# Reading a nanobody interface on a cyanobacterial glutaredoxin

The surface covered by this nanobody was a short helical stretch of a glutaredoxin family protein from Cyanophyceae, together with neighboring loops and part of a strand.

Target sequence: MKQIIFYTKPGCHLCEGLAEKLAQVTQVEFQLEMRDITTNPQWFTRYQYEIPVLCLLENGQEKELPRFPPRMAVAKLEEKLAGYLA

Starting nanobody: QVQLVESGGGLVQAGGSLRLSCVVSGSISSRAVMGWYRQAPGKQRELVAAIASDGETAYVDSVKGRFTISKDNAKKTVYLQMNSLKPEDTADYFCNLYQGREGRLDVWGQGTQVTVSS

The two are predicted to dock like this:
């Protein structure tokens, strides 16, 4: 099963919107690991001005996925995820 | 060109305090994150504290409650207030300015030595 890392923080409205859409995804199987950047200064430094960020975790390596526009419909999000995780 | 100059290091007894300063010359982006790293002899450099342009901060667990990162935008200066110092805090301390993606920057100061004696 593919594993996705979701870099986020409390109060990030774009992050909340993306999380809500990801919870509606049913056509693509993956595990989601939420990482609060405020708990780790390395994540904070790298992602503070980039969140929400999704990374595909494979063989211990993180690959940042292309950004999803905030208004993207869930069906389109599923389509893009299926392509990235393939 | 962005340059960083640290100061405030020195020798201090365990339990004591020091305040490090990092003066920035040049322009600082609103998307930059500044931080303090440290490197003890024979160890890898580790990030101990970071501060974003809006003042939000993050710390490693080993310094939480003892160290405070702050900034003064008018003086273009970032500080590290170090309290309750321990011998294991002995290291070279480096200021860093990081900006990802657009206008990419990863700038380092020359470092300032902190030595904590027991």
């Amino acid at each position: 099963m593919k594993q996705i890392i979701f870099y986020t923080k409390p109060g990030c409205h774009l992050c909340e919107g993306l999380a809500e859409k990801l919870a509606q995804v049913t056509q693509v199987e993956f595990q989601l690991e939420m990482r609060d950047i405020t708990t780790n200064p390395q994540w904070f430094t790298r992602y503070q001005y980039e969140i929400p960020v999704l990374c595909l975790l494979e063989n211990g390596q993180e690959k940042e996925l292309p950004r999803f526009p905030p208004r993207m419909a869930v069906a389109k999000l599923e389509e893009k995820l299926a392509g990235y995780l393939a | 060109q962005v340059q960083l100059v640290e100061s405030g290091g020195g020798l201090v007894q365990a339990g004591g305090s020091l305040r490090l300063s990092c003066v920035v010359s040049g322009s600082i982006s609103s998307r930059a994150v500044m931080g303090w790293y440290r490197q003890a002899p024979g160890k890898q450099r580790e990030l101990v504290a970071a501060i974003a342009s809006d003042g939000e901060t993050a710390y490693v667990d080993s310094v939480k409650g003892r160290f405070t990162i702050s900034k003064d935008n008018a003086k273009k200066t970032v500080y590290l207030q170090m309290n309750s110092l321990k011998p294991e805090d002995t290291a070279d301390y480096f200021c860093n300015l990081y900006q990802g993606r657009e206008g990419r920057l990863d700038v380092w100061g020359q470092g300032t030595q902190v030595t904590v004696s027991s």

Numbering is sequential along each chain and follows no antibody scheme. All structures and binding outcomes here were estimated by computation, and none was measured.

At the start, nanobody V33, A50, A52 and A58 gathered around target F44, while framework residues L47 and V60 lay against target P41. Nanobody R31 and S53 hydrogen-bonded to target Y49, and charged side chains paired with target K9, E50 and E64. Each candidate was built on and compared with the reference, meaning the best design up to that point.

## 1. T57A

The CDR2 mutation T57A was predicted to strengthen binding. Threonine had only grazed target F44, and alanine did the same, so the contacts did not explain the gain. The reference now carried A57.

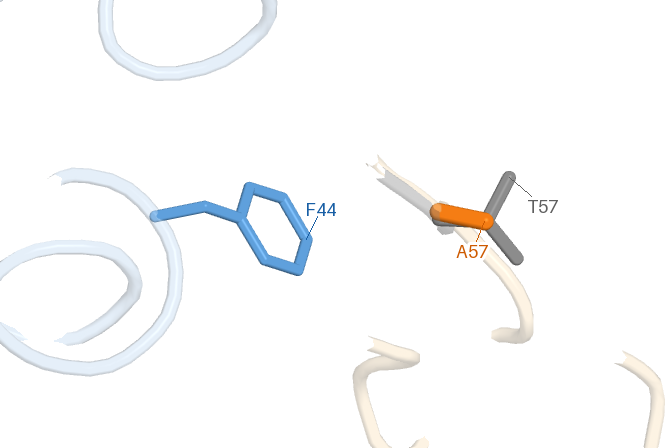
T57A near target F44, with the old side chain gray, the new one orange and target residues blue. These views use one predicted model apiece and draw its polar contacts as dashes; the text follows the consensus of the predictions, so the two can differ.

## 2. A58M

With A58M in CDR2, predicted binding was weaker. Alanine had rested against target T38, P41 and F44, and the longer methionine also reached N40. Elsewhere, nanobody V33 lost its packing on target F44, and nanobody Y98 shifted from target T45 to R46. The extra reach may have come at the expense of the surrounding fit.

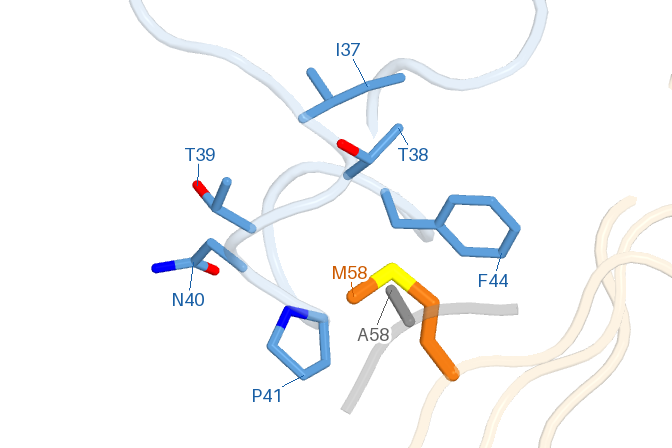
A58M beside target T38, N40, P41 and F44.

## 3. G100R

G100R in CDR3 raised predicted affinity. Glycine had made no lasting contact, whereas arginine packed against target E50 and formed salt bridges with E50 and E64. Its positive charge plausibly suited this acidic patch, despite the nearby target R46. There was some exchange: nanobody R31 lost its bridge to target E50, R101 lost its bridge to target E64, and A52 left target Y49. R100 joined A57 in the reference.

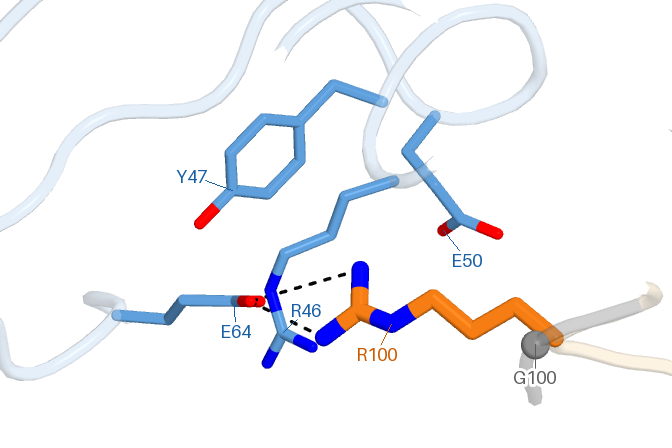
G100R among target R46, Y47, E50 and E64.

## 4. R31N

R31N in CDR1 was predicted to weaken binding. Arginine had lain against target Y49 and hydrogen-bonded to its backbone, but asparagine hardly reached it. The shorter side chain probably could not span the gap.

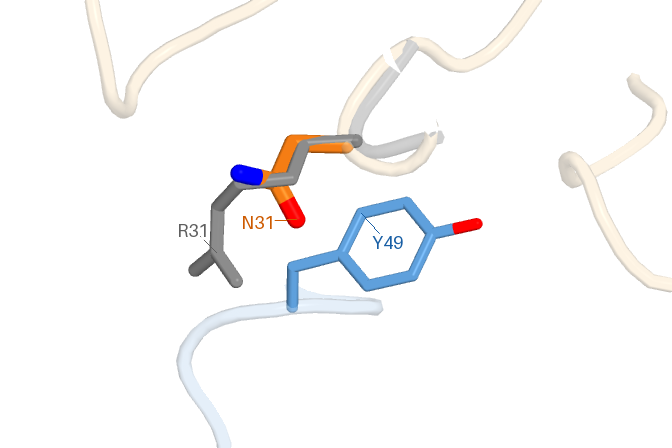
R31N next to target Y49.

## 5. S30R

S30R, also in CDR1, left predicted binding essentially unchanged. The position still hydrogen-bonded to target Y49 through its own backbone, which requires no particular side chain. Nanobody R100 lost its salt bridge to target E50 without evident cost. The reference kept S30.

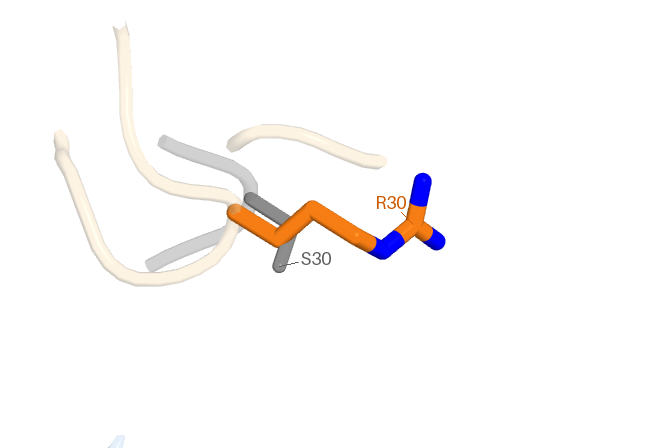
S30R, with no target residue near enough to draw.

## 6. E56V, R100E and R101V

Combining E56V in CDR2 with R100E and R101V in CDR3 made predicted binding much weaker. No reliable binding arrangement emerged. In the reference, nanobody E56 had paired with target K9, and the arginines had engaged the acidic patch. Stripping those charges and placing a glutamate near target E50 and E64 probably spoiled the electrostatic match, though no mutation could be blamed individually.

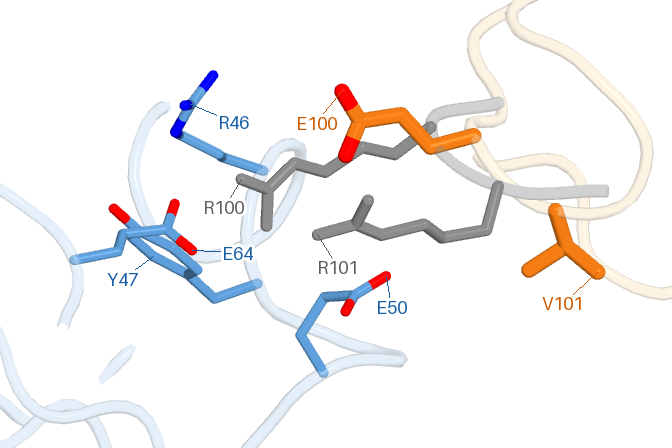
R100E and R101V overlaid on the reference pose, near target R46, E50 and E64.

## 7. A50M, Y59I and R100Q

Predicted affinity fell sharply with A50M and Y59I in CDR2 plus R100Q in CDR3. The complex could not be modelled with confidence. Methionine may have crowded target F44, where alanine had fitted, and neutral glutamine could not reproduce the salt bridges of R100. Nanobody Y59 had only skimmed target T39 and P41. These effects could not be separated.

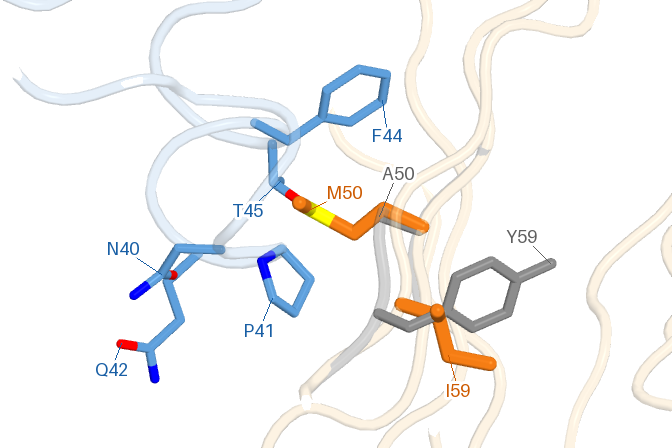
A50M and Y59I overlaid on the reference pose, near target P41, F44 and T45.

## 8. A58K

A58K in CDR2 was predicted to weaken binding greatly. Lysine kept alanine's packing partners and added a hydrogen bond to the backbone of target T38. Nanobody A52 regained target Y49, but S30 and R31 lost their hydrogen bonds to it, and V33 came away from target F44. A charge beside the nonpolar rings of target P41 and F44 may have been costly, since charged groups resist leaving water.

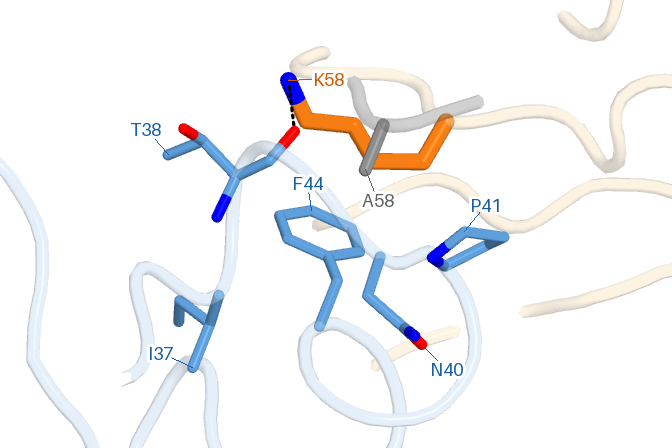
A58K beside target T38, P41 and F44.

## 9. R31L, A52Y and Y98I

R31L in CDR1, A52Y in CDR2 and Y98I in CDR3 together gave far lower predicted affinity. The nanobody's placement was uncertain. Leucine could not supply arginine's hydrogen bond to target Y49, tyrosine added bulk where alanine had met target F44 and Q48, and isoleucine replaced the ring that had lain on target T45. Any of these could have contributed.

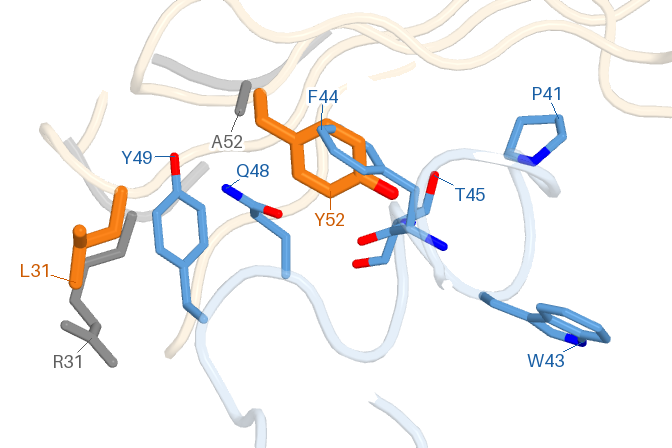
A52Y and R31L overlaid on the reference pose, near target F44, Q48 and Y49.

## 10. A58L

With A58L in CDR2, predicted affinity stayed about level. Like alanine, leucine contacted target T38, P41 and F44. Nanobody A52 and Y98 gained packing on target Y49 and R46, respectively, while hydrogen bonds from S30 and R31 to target Y49 and from E56 to target Q48 disappeared.

Size alone therefore did not explain position 58. Unlike methionine and lysine, leucine left nanobody V33 on target F44, which may be why it was tolerated. The reference retained alanine.

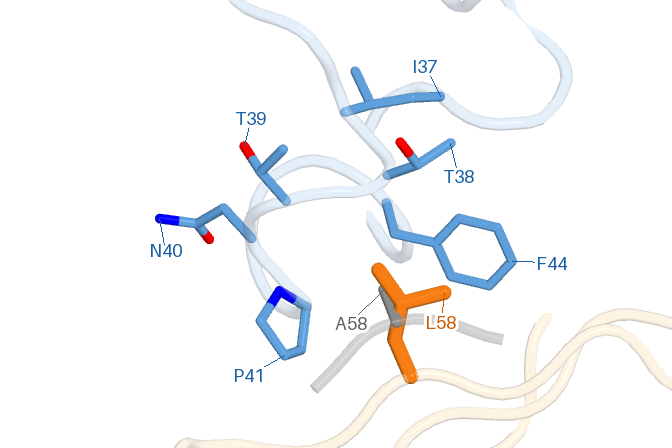
A58L beside target T38, P41 and F44.

## 11. R31A, A52G and R100V

Predicted binding was much weaker for R31A in CDR1, A52G in CDR2 and R100V in CDR3. No dependable pose was found. Each mutation shortened or removed a side chain that had touched the target: R31 at Y49, A52 at F44 and Q48, and R100 at E50 and E64. Their combined loss probably left too little to hold the nanobody in place.

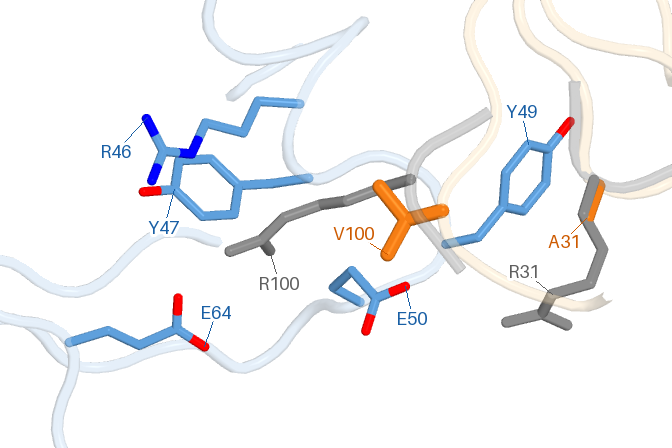
R100V and R31A, with target R46, Y49, E50 and E64.

## 12. S30V, I51T and Y59L

S30V in CDR1, with I51T and Y59L in CDR2, lowered predicted affinity steeply. Position 30 lost its backbone hydrogen bond to target Y49, and position 59 remained marginal, just brushing target P41. Position 51, formerly skimming target F44, gained a backbone hydrogen bond to Q48. Nanobody R31 and E56 lost their hydrogen bonds to target Y49 and Q48, respectively. The loops may have shifted, but the responsible mutation was unclear.

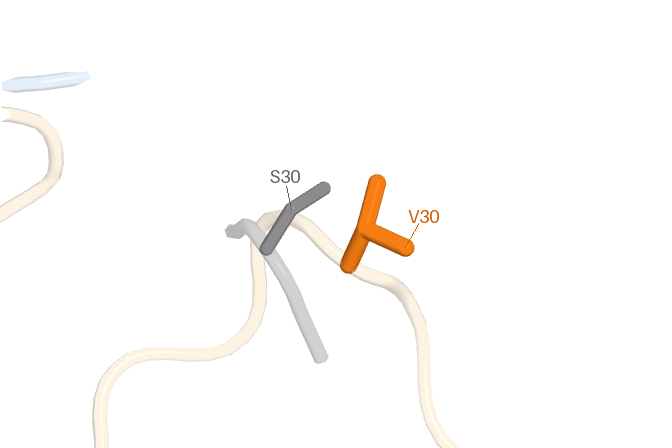
S30V, with no target residue within drawing range.

## 13. S30N

S30N in CDR1 made little difference to predicted binding. As with serine and arginine, the backbone hydrogen-bonded to target Y49. Nanobody R31 lost its hold on that residue, and R100 lost its bridge to target E50. This was a reason for caution in attributing the R31N result solely to lost contacts. The reference was unchanged.

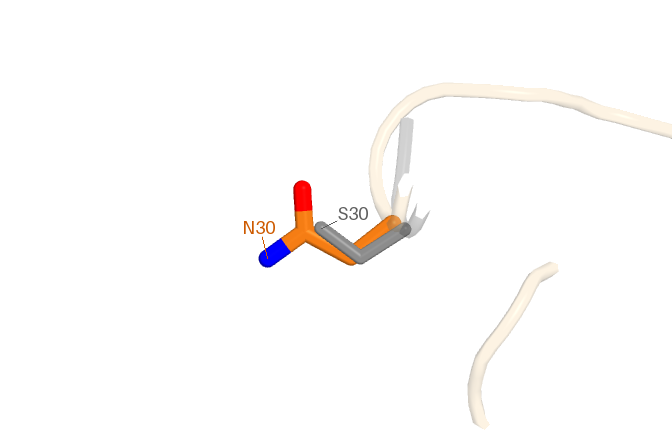
S30N, shown without any nearby target residue.

## 14. S30R, A52L and Y98Q

The combination of S30R in CDR1, A52L in CDR2 and Y98Q in CDR3 was predicted to weaken binding severely. It yielded no trustworthy complex. Because S30R alone had been neutral, suspicion fell on the other mutations. Leucine may have been too bulky against target F44 and Q48, or glutamine a poor substitute for the aromatic ring on target T45.

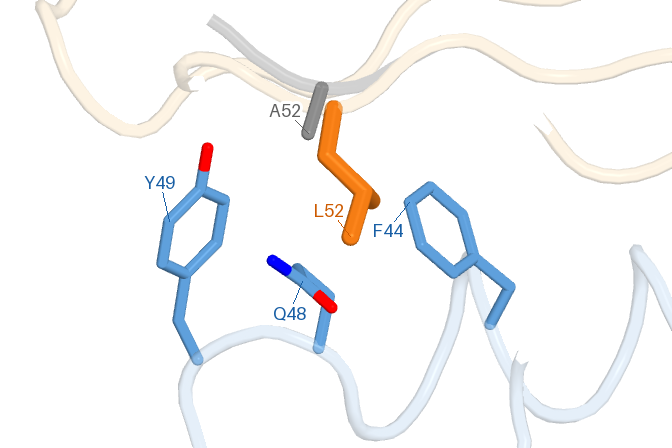
A52L overlaid on the reference pose, near target F44, Q48 and Y49.

## 15. Y59R

Y59R in CDR2 produced a large drop in predicted affinity. Both side chains made only glancing contact with target T39 and P41, and nanobody R101 even recovered its salt bridge to target E64. The contacts did not account for the drop. Tyrosine may have supported the nanobody's own structure, an idea consistent with the poor predictions for the combinations containing Y59I and Y59L.

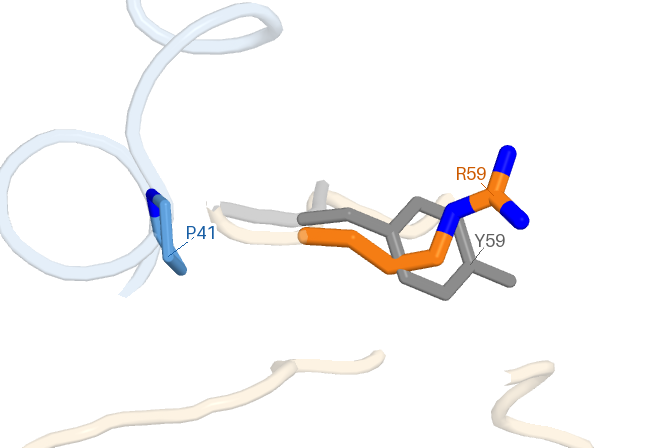
Y59R near target P41.

## 16. I51V, S53E and Q99V

With I51V and S53E in CDR2 and Q99V in CDR3, predicted binding was stronger. Position 51 still only brushed target F44, and position 99 still had no persistent contact. Position 53 kept its backbone hydrogen bond to target Y49 but lost the one from serine's side chain.

Nanobody E56 gained packing on target K9, while S30 lost its hydrogen bond to target Y49 and R100 its bridge to target E50. These shifts offered no clear explanation, and the credit belonged to the set. All three mutations entered the reference.

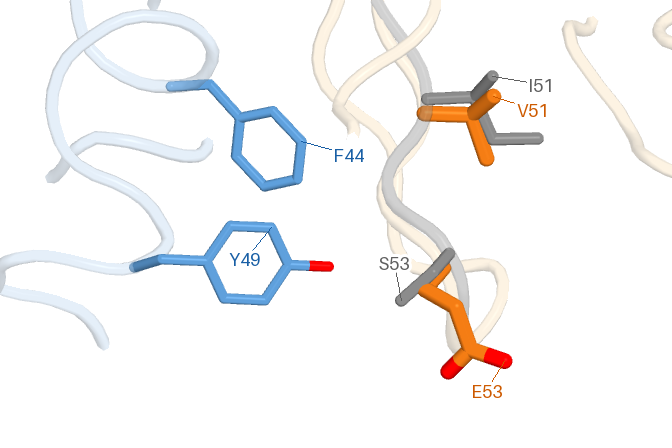
S53E and I51V near target F44 and Y49.

## 17. V33P

V33P in CDR1 left predicted affinity far lower. No convincing pose remained. Valine had nestled against target F44, T45 and Y49, at the center of the interface. Proline restricts the backbone and lacks its amide hydrogen, so it may have distorted the local structure as well as that packing.

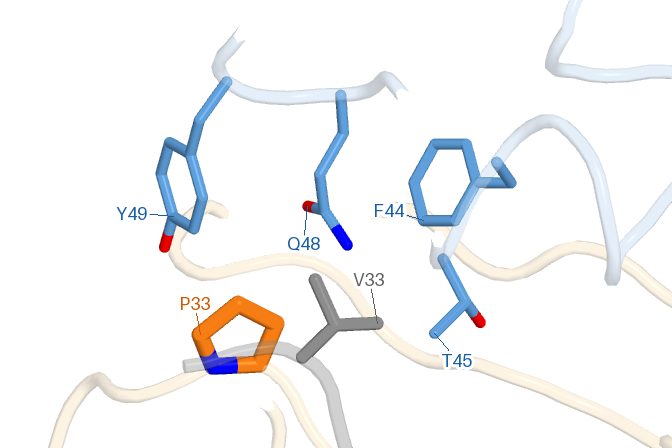
V33P with target F44, T45, Q48 and Y49.

## 18. E56Y

E56Y in CDR2 was predicted to weaken binding substantially. Glutamate had packed on target K9 and F44 and formed a salt bridge with K9. Tyrosine kept F44 and reached target T38, but lost K9. Added aromatic packing apparently could not replace the charge pair.

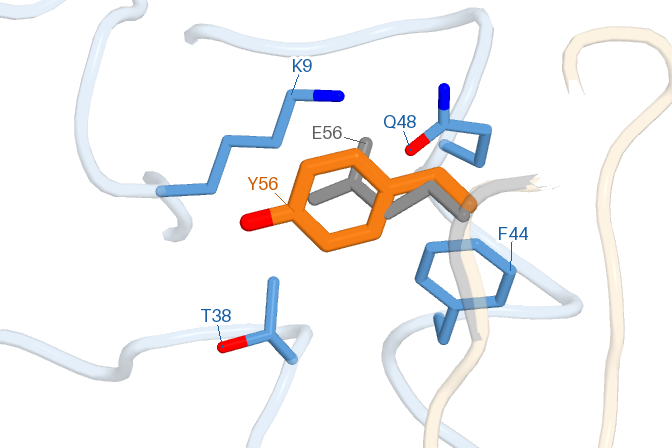
E56Y among target K9, T38, F44 and Q48.

## The resulting design

Candidate 16 was the best overall, carrying I51V, S53E, T57A, Q99V and G100R. Its predicted binding was far stronger than that of the starting nanobody, and its interface was modelled with confidence. In that model, nanobody R100 bridged to target E64 and hydrogen-bonded to the backbone of target R46, while R101 paired with target E50.

Final nanobody: QVQLVESGGGLVQAGGSLRLSCVVSGSISSRAVMGWYRQAPGKQRELVAAVAEDGEAAYVDSVKGRFTISKDNAKKTVYLQMNSLKPEDTADYFCNLYVRREGRLDVWGQGTQVTVSS

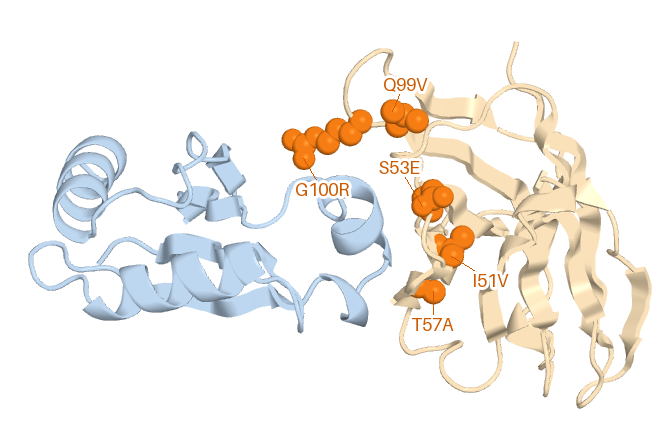
The whole final complex, with the target pale blue, the nanobody pale orange and side chains that differ from the start as orange spheres.

## What this target wants from a binder

The predictions favored compact nonpolar side chains around target P41 and F44: nanobody V33, A50, A52 and A58, flanked by L47 and V60, with Y98 on target T45. Leucine was tolerated at 58. The preferences at 50, 52 and 98 were less certain, because those positions changed only in combinations, and 47 and 60 were never varied.

Around that core, the predictions favored complementary charges, with nanobody E56 facing target K9 and arginines at 100 and 101 facing target E50 and E64. Target Y49 was served by the long side chain of nanobody R31 and the backbone at 53, while position 30 accepted serine, arginine or asparagine.

The mutations to avoid, on these predictions, were proline at 33, asparagine at 31, tyrosine at 56, methionine or lysine at 58, and arginine in place of Y59, however slight that tyrosine's contact with the target appeared.